# Antibody Fv substitutions against a RusA family endodeoxyribonuclease

Target, a RusA family crossover junction endodeoxyribonuclease from Eubacteriales: MEAKFTIPGRAIPKARPRVTRAGYAYTPRTTQQFEQLVRIAYKNQCGNFEFPKGAPLLMNIEFCFEPPKSWPKQKREKAIQRKKYPTARPDLDNLWKAVADALNGIAYNDDSQIVAVTCRKVYGEKYRSNVQIATLNY

Starting Fv, numbered sequentially along each chain: VH: QVQLQQSGAELARPGASVKLSCKASGYTFTLYAMSWVKQRTGQGLEWIGENYIFKGNTYHNEKFRGKATLTADKSSSTAYVQLSSLTSEDSAVYFCARGGVKGPLDYWGQGTLVTVSA VL: DVLMTQTPLSLPVSLGDQASISCRSSQSLEGDDGDTYLEWYLQKPGQSPKLLIYKVSNRASGVPDRFSGSGSGTDFTLKISRVEAEDLGVYYCFQSSLDTLTFGGGTKLEIK

A model of the two together, with the target as the first chain:
């Protein structure tokens, strides 16, 4: 079993809940917006497909970033050709957590079913994230 | 077709509470945020807050924190705003509007008039 | 709190004229994701607002190409190349790039 979809736009890392001076925990609005985008992209491209409860899953993600617009044209072209890689924030582990958490109750019952993750950050012409989820014995 | 159908006009006394509803149809209700917007007669638009229905996280304009409580019923695809401790300043039309992906309020309800008078 | 200032407050025009409405924010609206979430809405008398422009310059579905949006940072403009009678009403800018969401005060487009 397999699901593939593309999340348009810039990937936003999973933020920790913040605490107000009054002590109340809250989730940053940007986190909610990105999770909403992930869920909509999944529904539009995969429909109502849901992996079986308890099934062990693989998750593969490619996070494509645009090179900074401030870079010279030659440097940007080299980045797109995979001759340079994104080494600044956001951190890769926070990026895949955002995608995995957003799909709880959508693509699968719980992201604890994910037993292996392969992900990478790369430069490309457009921000996007390419996601594949599969059962281990596909 | 996306439609947002709001509840009918409310007449309330100062100090009371009122709960306004917004019934959504034509899309998957839990996948989109729902915003509420206030407009007093002859005045501009004020954003009250939004509810990210799927997990139920809410965000408010600080002016309306404590005044407006945003809830939803997923099974009936209905969003709510409860206005508490009403004063004449709360007399307005209240709109619900669907939040698209990142920012735009792309579909709006017809508005609900709330009149607060002694 | 982000302050959104629209100018002019009232814009009298003749039909067929070009109209230009300014929106200025007290802070840069460039978001953490590198995009700017600045929208324009039109509210005709007795109606709900309708989305015209999102992300500064993108027309919403069904919006005529005589409407265009531009700008960056703190300064944004809505232009109408040839005003028609159906374009009359109050125009609002709106930002959702920051933790708070804010409408501008509105600009009334009306006939001279």
């Amino acid at each position: 079993m397999e699901a593939k979809f593309t999340i348009p736009g810039r990937a936003i890392p999973k933020a920790r809940p913040r605490v107000t001076r009054a002590g109340y925990a809250y989730t940053p609005r940007t986190t909610q917006q990105f999770e909403q985008l992930v869920r909509i992209a999944y529904k539009n491209q995969c429909g109502n497909f849901e992996f079986p409860k308890g099934a062990p899953l693989l998750m593969n993600i490619e996070f494509c970033f645009e090179p900074p617009k401030s870079w010279p044209k030659q440097k940007r072209e080299k980045a797109i050709q995979r001759k340079k890689y994104p080494t600044a924030r956001p951190d890769l582990d926070n990026l895949w957590k955002a995608v995995a958490d957003a799909l709880n109750g959508i693509a699968y019952n719980d992201d604890s079913q994910i037993v292996a993750v392969t992900c990478r950050k790369v430069y490309g012409e457009k921000y996007r994230s390419n996601v594949q989820i599969a059962t281990l014995n596909y | 077709q996306v439609q947002l159908q709001q509840s009918g006009a409310e007449l309330a006394r100062p100090g009371a509470s009122v709960k306004l509803s917004c019934k959504a149809s034509g899309y998957t209700f839990t996948l989109y945020a729902m915003s509420w917007v206030k407009q007093r007669t002859g005045q501009g638009l004020e954003w009250i807050g939004e509810n990210y229905i799927f997990k139920g996280n809410t965000y408010h304009n600080e002016k309306f924190r404590g005044k407006a409580t945003l809830t939803a019923d997923k099974s009936s695809s209905t969003a709510y705003v409860q206005l508490s401790s009403l004063t004449s300043e709360d007399s307005a039309v209240y709109f619900c509007a669907r939040g698209g992906v990142k920012g735009p309020l792309d579909y709006w309800g017809q508005g609900t008039l709330v009149t607060v008078s002694a | 709190d982000v302050l959104m200032t629209q100018t002019p407050l009232s814009l009298p025009v003749s039909l067929g004229d070009q109209a230009s409405i300014s929106c200025r924010s007290s802070q840069s609206l460039e978001g953490d994701d590198g995009d700017t979430y600045l929208e324009w809405y039109l509210q005709k008398p007795g109606q709900s607002p309708k989305l015209l422009i999102y992300k500064v310059s993108n027309r919403a579905s069904g919006v005529p190409d005589r409407f265009s949006g531009s700008g960056s940072g703190t300064d944004f403009t809505l232009k109408i190349s040839r005003v028609e009678a159906e374009d009359l009403g109050v125009y609002y800018c709106f930002q959702s790039s920051l933790d708070t969401l804010t409408f501008g005060g509105g600009t009334k487009l009306e006939i001279k």

All structures and outcomes below were predicted computationally, not measured.

## Trial 1: heavy-chain L31->I/F54->R/Y59->W

In our computational screen, L31->I/F54->R/Y59->W was predicted to weaken binding greatly. No reliable pose emerged, and the starting design remained the parent sequence. L31 had contacted target R39 and K43, F54 target R39 and I106, and Y59 target T27, P28, R29 and Q32. Arginine beside R39 may have been repulsive, but no substitution was isolated.

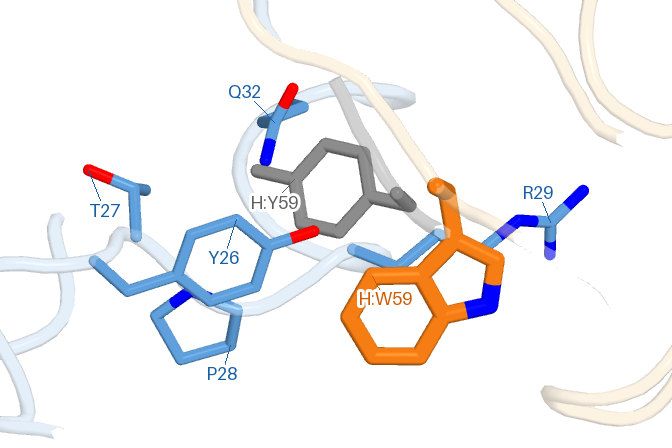
Heavy-chain Y59->W near target T27, P28 and R29, with the old side chain gray, the new orange and target residues blue. Dashes in these pictures mark polar contacts in a single prediction; some don't hold up in repeat predictions, and the text doesn't count them.

## Trial 2: heavy-chain K55->Y

In the K55->Y variant, the predicted hold on the target was far weaker, with no dependable pose. In CDR-H2, K55 had formed salt bridges with target E35 and D101. These probably outweighed its proximity to positively charged target K14, and neutral tyrosine could not replace them.

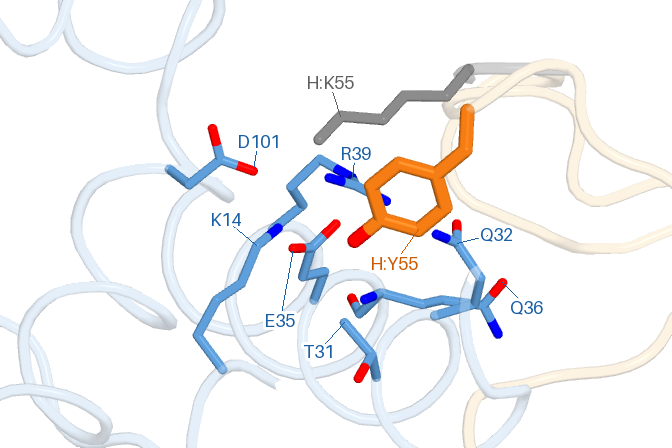
Heavy-chain K55->Y overlaid on the parent pose, near target K14, E35 and D101.

## Trial 3: heavy-chain N57->K/V101->T/K102->L

The predicted affinity conferred by N57->K/V101->T/K102->L trailed far behind that of the parent sequence, and the pose was unresolved. N57 had hydrogen-bonded to target Q32, while in CDR-H3, V101 had contacted target L37 and I40, and K102 target Q33. Threonine's hydroxyl may have suited that hydrophobic patch poorly.

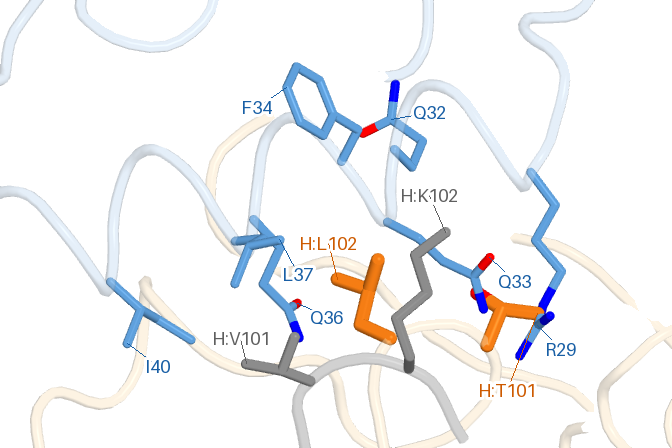
Heavy-chain V101->T/K102->L overlaid on the parent pose, near target Q33, L37 and I40.

## Trial 4: heavy-chain L31->Q/Y32->T/E50->Y

Predicted affinity following L31->Q/Y32->T/E50->Y fell sharply, leaving no credible pose. The substitutions removed a leucine beside target R39 and K43, a ring against target I40 and a salt bridge to target R29. Any of these losses could have contributed.

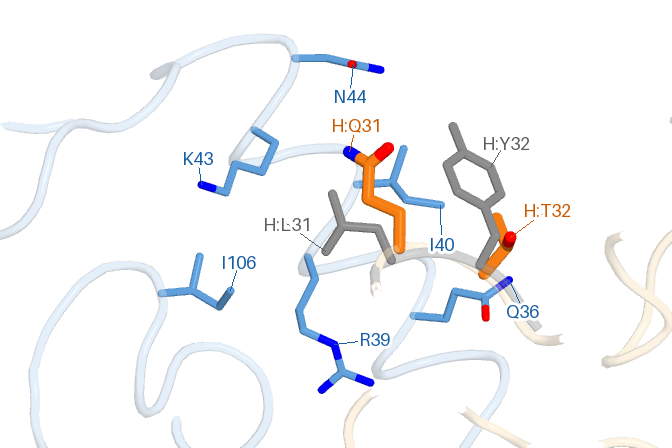
Heavy-chain L31->Q/Y32->T overlaid on the parent pose, near target R39, I40 and K43.

## Trial 5: heavy-chain Y59->I/K102->R and light-chain G34->I

This combination was predicted to leave binding about unchanged and was not retained. I59 contacted target Y26 and R29 but lacked tyrosine's hydrogen bond to the target T27 backbone. R102 still met target Q33, and light-chain I34 only grazed target R10. New contacts elsewhere, with target R10, T20 and Y24, may have offset the losses.

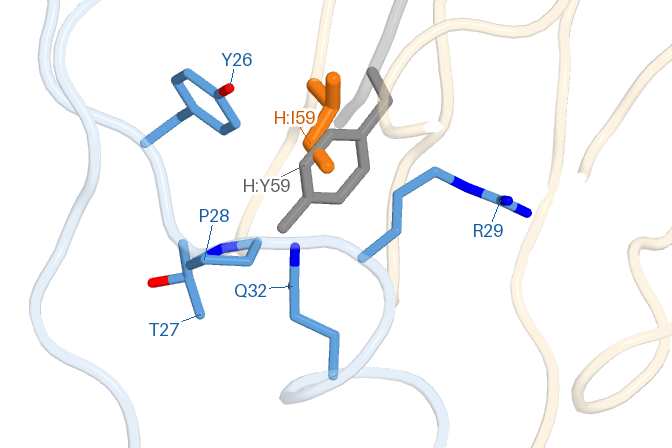
Heavy-chain Y59->I near target Y26, T27 and R29.

## Trial 6: heavy-chain E50->D/F54->K/N57->R

The E50->D/F54->K/N57->R variant had a much weaker predicted hold and no reliable pose. Aspartate shortened the acid that had reached target R29, lysine replaced the ring beside target R39 and I106, and arginine replaced the amide bonded to target Q32. Added positive charge near target arginines was one possible cause.

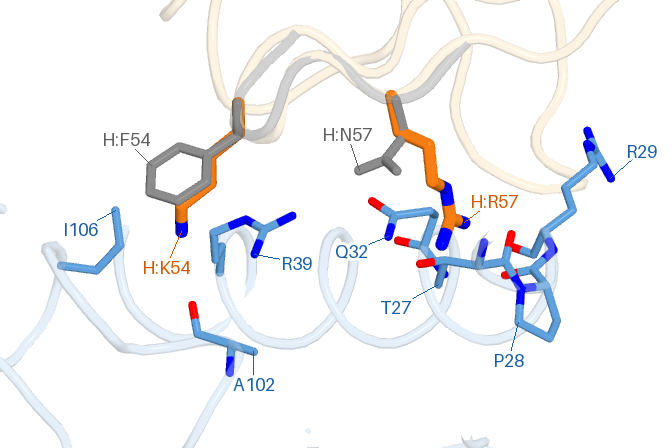
Heavy-chain F54->K/N57->R overlaid on the parent pose, near target Q32, R39 and I106.

## Trial 7: heavy-chain Y59->W

The predicted affinity conferred by Y59->W trailed that of the parent sequence. Tryptophan lay against target Y26, P28 and R29 but lost target T27 and Q32. Heavy-chain K55 also lost its bridge to target E35, and heavy-chain Y32 its contact with target I40. Since the isoleucine variant had fared comparably to the parent without the T27 bond, displacement by the larger ring seemed a likelier cause.

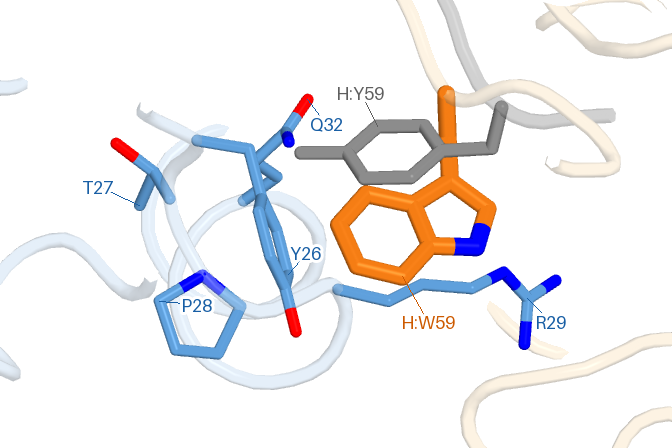
Heavy-chain Y59->W near target Y26, P28 and R29.

## Trial 8: light-chain S96->K

Predicted affinity following S96->K decreased relative to the parent sequence. The backbone of S96, in CDR-L3, had hydrogen-bonded to target R29, whereas lysine scarcely reached it. Heavy-chain Y32 and V101 also lost target I40. A long, positive side chain probably fitted poorly beside the arginine.

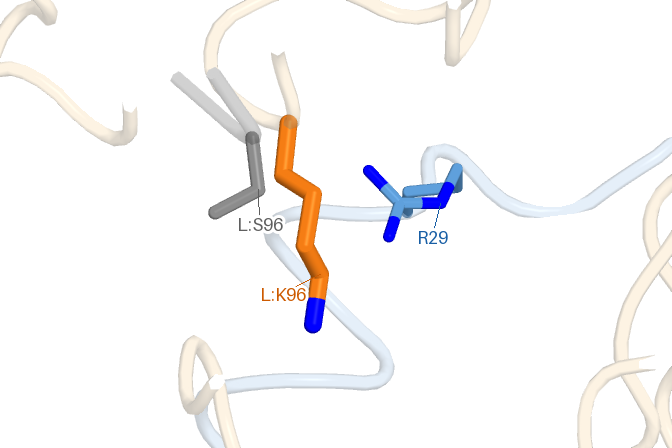
Light-chain S96->K near target R29.

## Trial 9: heavy-chain E50->Y

In our screen, E50->Y was predicted to weaken binding severely, and no pose could be trusted. Glutamate had both packed against target R29 and paired with its charge, so the lost salt bridge or tyrosine's bulk was probably responsible. This substitution could by itself have accounted for trial 4.

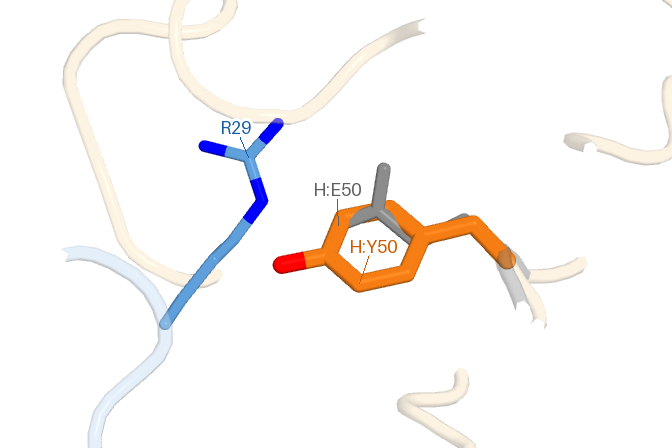
Heavy-chain E50->Y overlaid on the parent pose, near target R29.

## Trial 10: heavy-chain Y52->I/F54->L/K55->G

In the Y52->I/F54->L/K55->G variant, the modelled hold was far weaker and the pose uncertain. CDR-H2 gave up one ring against target Q32, Q33 and Q36, another against target R39 and I106, and the charge of K55. The outcome agreed with trial 2 but did not establish whether either ring was needed.

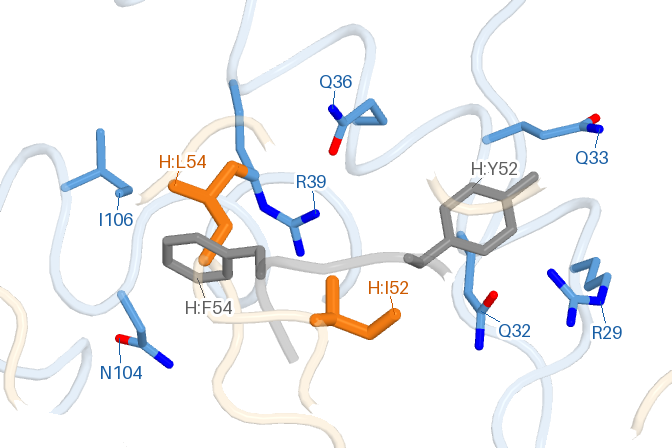
Heavy-chain Y52->I/F54->L near target Q32, Q33, R39 and I106.

## Trial 11: heavy-chain Y32->I

The affinity computed for Y32->I fell far short of the parent sequence's, without a dependable pose. Y32, in CDR-H1, had rested against target I40. Hydrophobicity alone was apparently insufficient, and the flat ring may also have supported the loop. That single contact did not explain so large an effect.

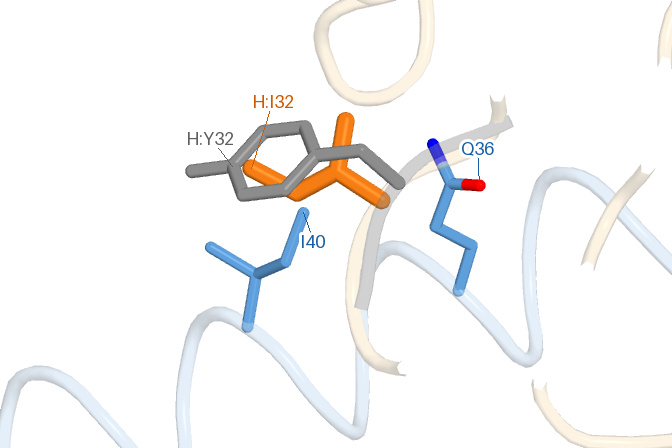
Heavy-chain Y32->I near target Q36 and I40.

## Trial 12: light-chain D33->Y

Predicted affinity following D33->Y increased, and this variant became the parent sequence. In CDR-L1, aspartate had only brushed target R10 and I12. Tyrosine packed against target R10, I12 and P13 and made a backbone hydrogen bond with R10. Its ring probably covered this loop's nonpolar surface better than a short acid could. Heavy-chain G99 also gained a backbone hydrogen bond with target Q36, and light-chain D99 a hydrogen bond with target Y26.

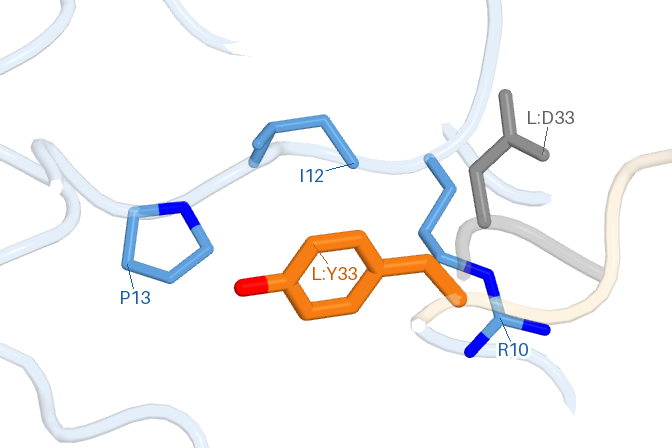
Light-chain D33->Y near target R10, I12 and P13.

## Trial 13: heavy-chain L31->Y/Y52->R/F54->L

L31->Y/Y52->R/F54->L was predicted to weaken binding greatly, with no credible pose. In the new parent sequence, Y52 hydrogen-bonded to target R29 and contacted target Q32, so arginine there may have been repelled. Both side chains flanking target R39 changed too, obscuring the cause.

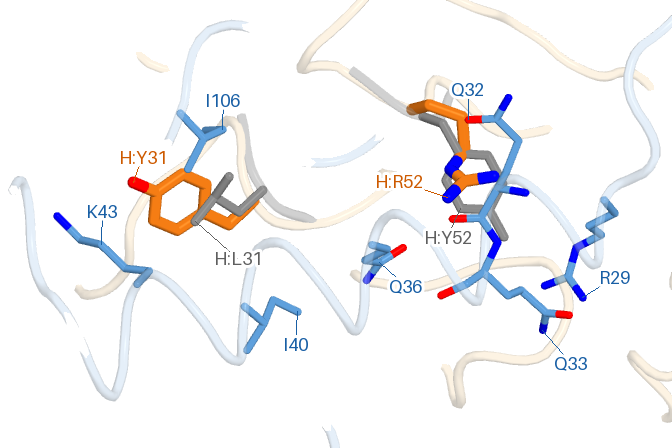
Heavy-chain L31->Y/Y52->R overlaid on the parent pose, near target R29, Q32 and K43.

## Trial 14: heavy-chain N57->K

In the N57->K variant, the predicted hold was essentially unchanged, and the parent sequence was kept. Lysine still lay against target Q32 but lacked asparagine's hydrogen bond, while heavy-chain A33 gained a backbone bond with target Q36. The bond to Q32 therefore appeared dispensable.

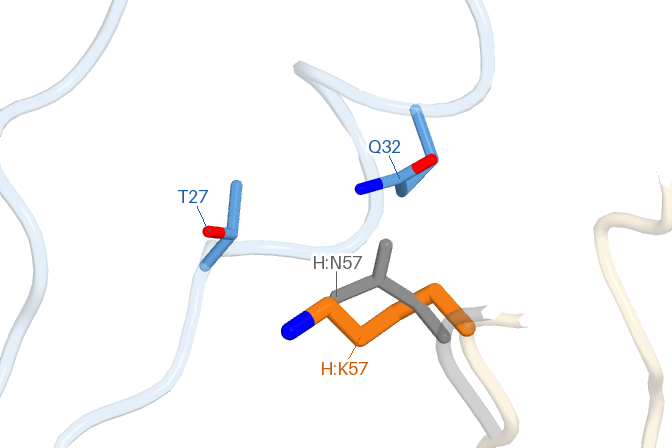
Heavy-chain N57->K near target T27 and Q32.

## Trial 15: heavy-chain Y52->F/N57->K/K102->F

The predicted affinity conferred by Y52->F/N57->K/K102->F exceeded that of the parent sequence, and all three were carried forward. F52 lacked the hydrogen bond to target R29 but packed against target R29, Q32 and Q33, while K57 stayed against Q32. K102 had made no lasting contact in this parent, whereas F102 met target I12, Q33, F34 and L37, a largely hydrophobic patch suited to a ring. Since N57->K alone had been neutral, one or both phenylalanines probably supplied the gain.

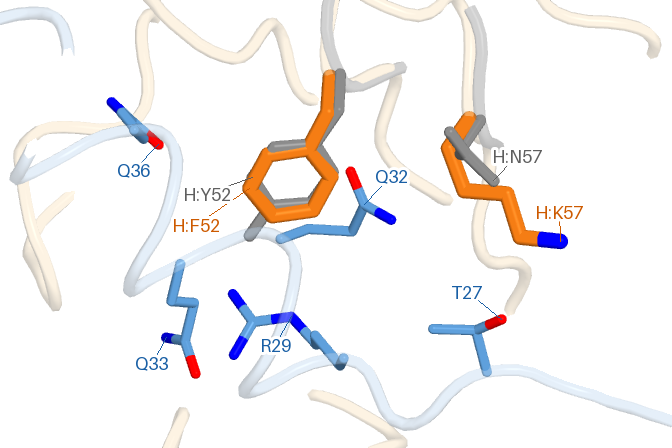
Heavy-chain Y52->F/N57->K near target R29, Q32 and Q33.

## Trial 16: heavy-chain Y32->G/E50->D/F102->L

Predicted affinity following Y32->G/E50->D/F102->L dropped steeply. G32 exchanged packing against target I40 for a backbone bond with target Q36. D50 kept the salt bridge to target R29 but not the packing, and L102 held none of phenylalanine's contacts. Shortening all three side chains probably loosened the fit, although their effects were not separated.

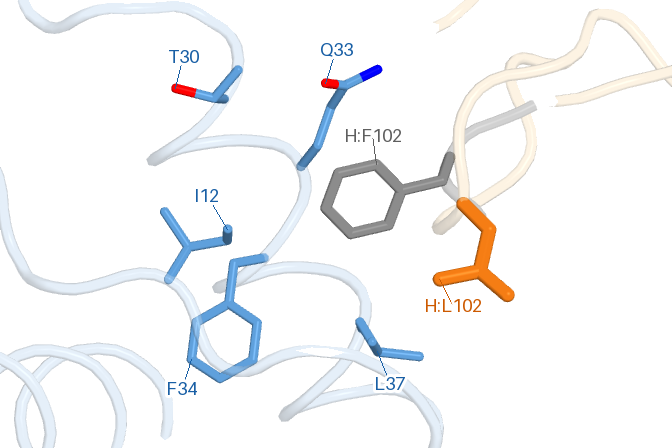
Heavy-chain F102->L near target I12, Q33, F34 and L37.

## Trial 17: heavy-chain F52->Y/F54->Q and light-chain L101->E

This combination was predicted to weaken binding substantially. Y52 retained only target Q32, Q54 still contacted target R39 and I106, and light-chain E101 added a salt bridge to target R29. The contacts explained little of the decline. Placing polar groups at three formerly nonpolar positions may have carried a desolvation cost.

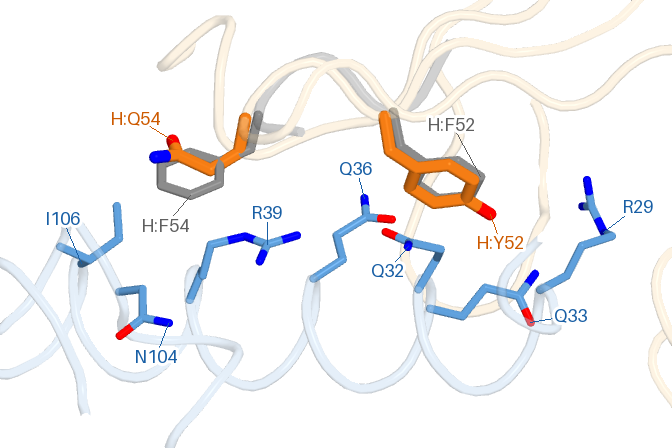
Heavy-chain F52->Y/F54->Q near target R29, Q32, R39 and I106.

## Final design

The best design combined light-chain D33->Y with heavy-chain Y52->F/N57->K/K102->F. It had a confidently modelled interface and was predicted to bind far better than the starting Fv.

Final sequence: VH: QVQLQQSGAELARPGASVKLSCKASGYTFTLYAMSWVKQRTGQGLEWIGENFIFKGKTYHNEKFRGKATLTADKSSSTAYVQLSSLTSEDSAVYFCARGGVFGPLDYWGQGTLVTVSA VL: DVLMTQTPLSLPVSLGDQASISCRSSQSLEGDYGDTYLEWYLQKPGQSPKLLIYKVSNRASGVPDRFSGSGSGTDFTLKISRVEAEDLGVYYCFQSSLDTLTFGGGTKLEIK

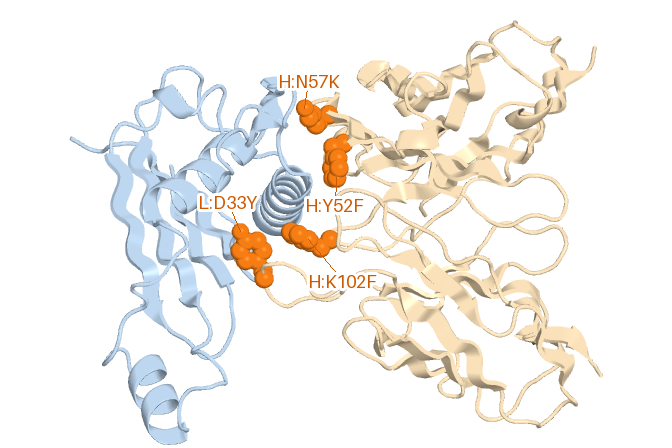
The final complex, with the target pale blue, the binder pale orange and substituted side chains as orange spheres.

## What the predictions favored

The predictions favored two charged anchors: heavy-chain E50 against target R29, and heavy-chain K55 against target E35 and D101. They also favored aromatic rings at heavy-chain 32, against target I40, and light-chain 33, against target R10, I12 and P13. Phenylalanines at heavy-chain 52, beside target R29, Q32 and Q33, and heavy-chain 102, on the target I12, F34 and L37 patch, were supported only jointly.

Heavy-chain L31, F54 and V101 and light-chain L101 supplied nonpolar packing, but were replaced only in combinations. Heavy-chain 57 accepted asparagine or lysine, and heavy-chain 59 preferred tyrosine to tryptophan. The predictions argued against neutralizing either anchor, removing the ring at heavy-chain 32, or placing lysine at light-chain 96 beside target R29.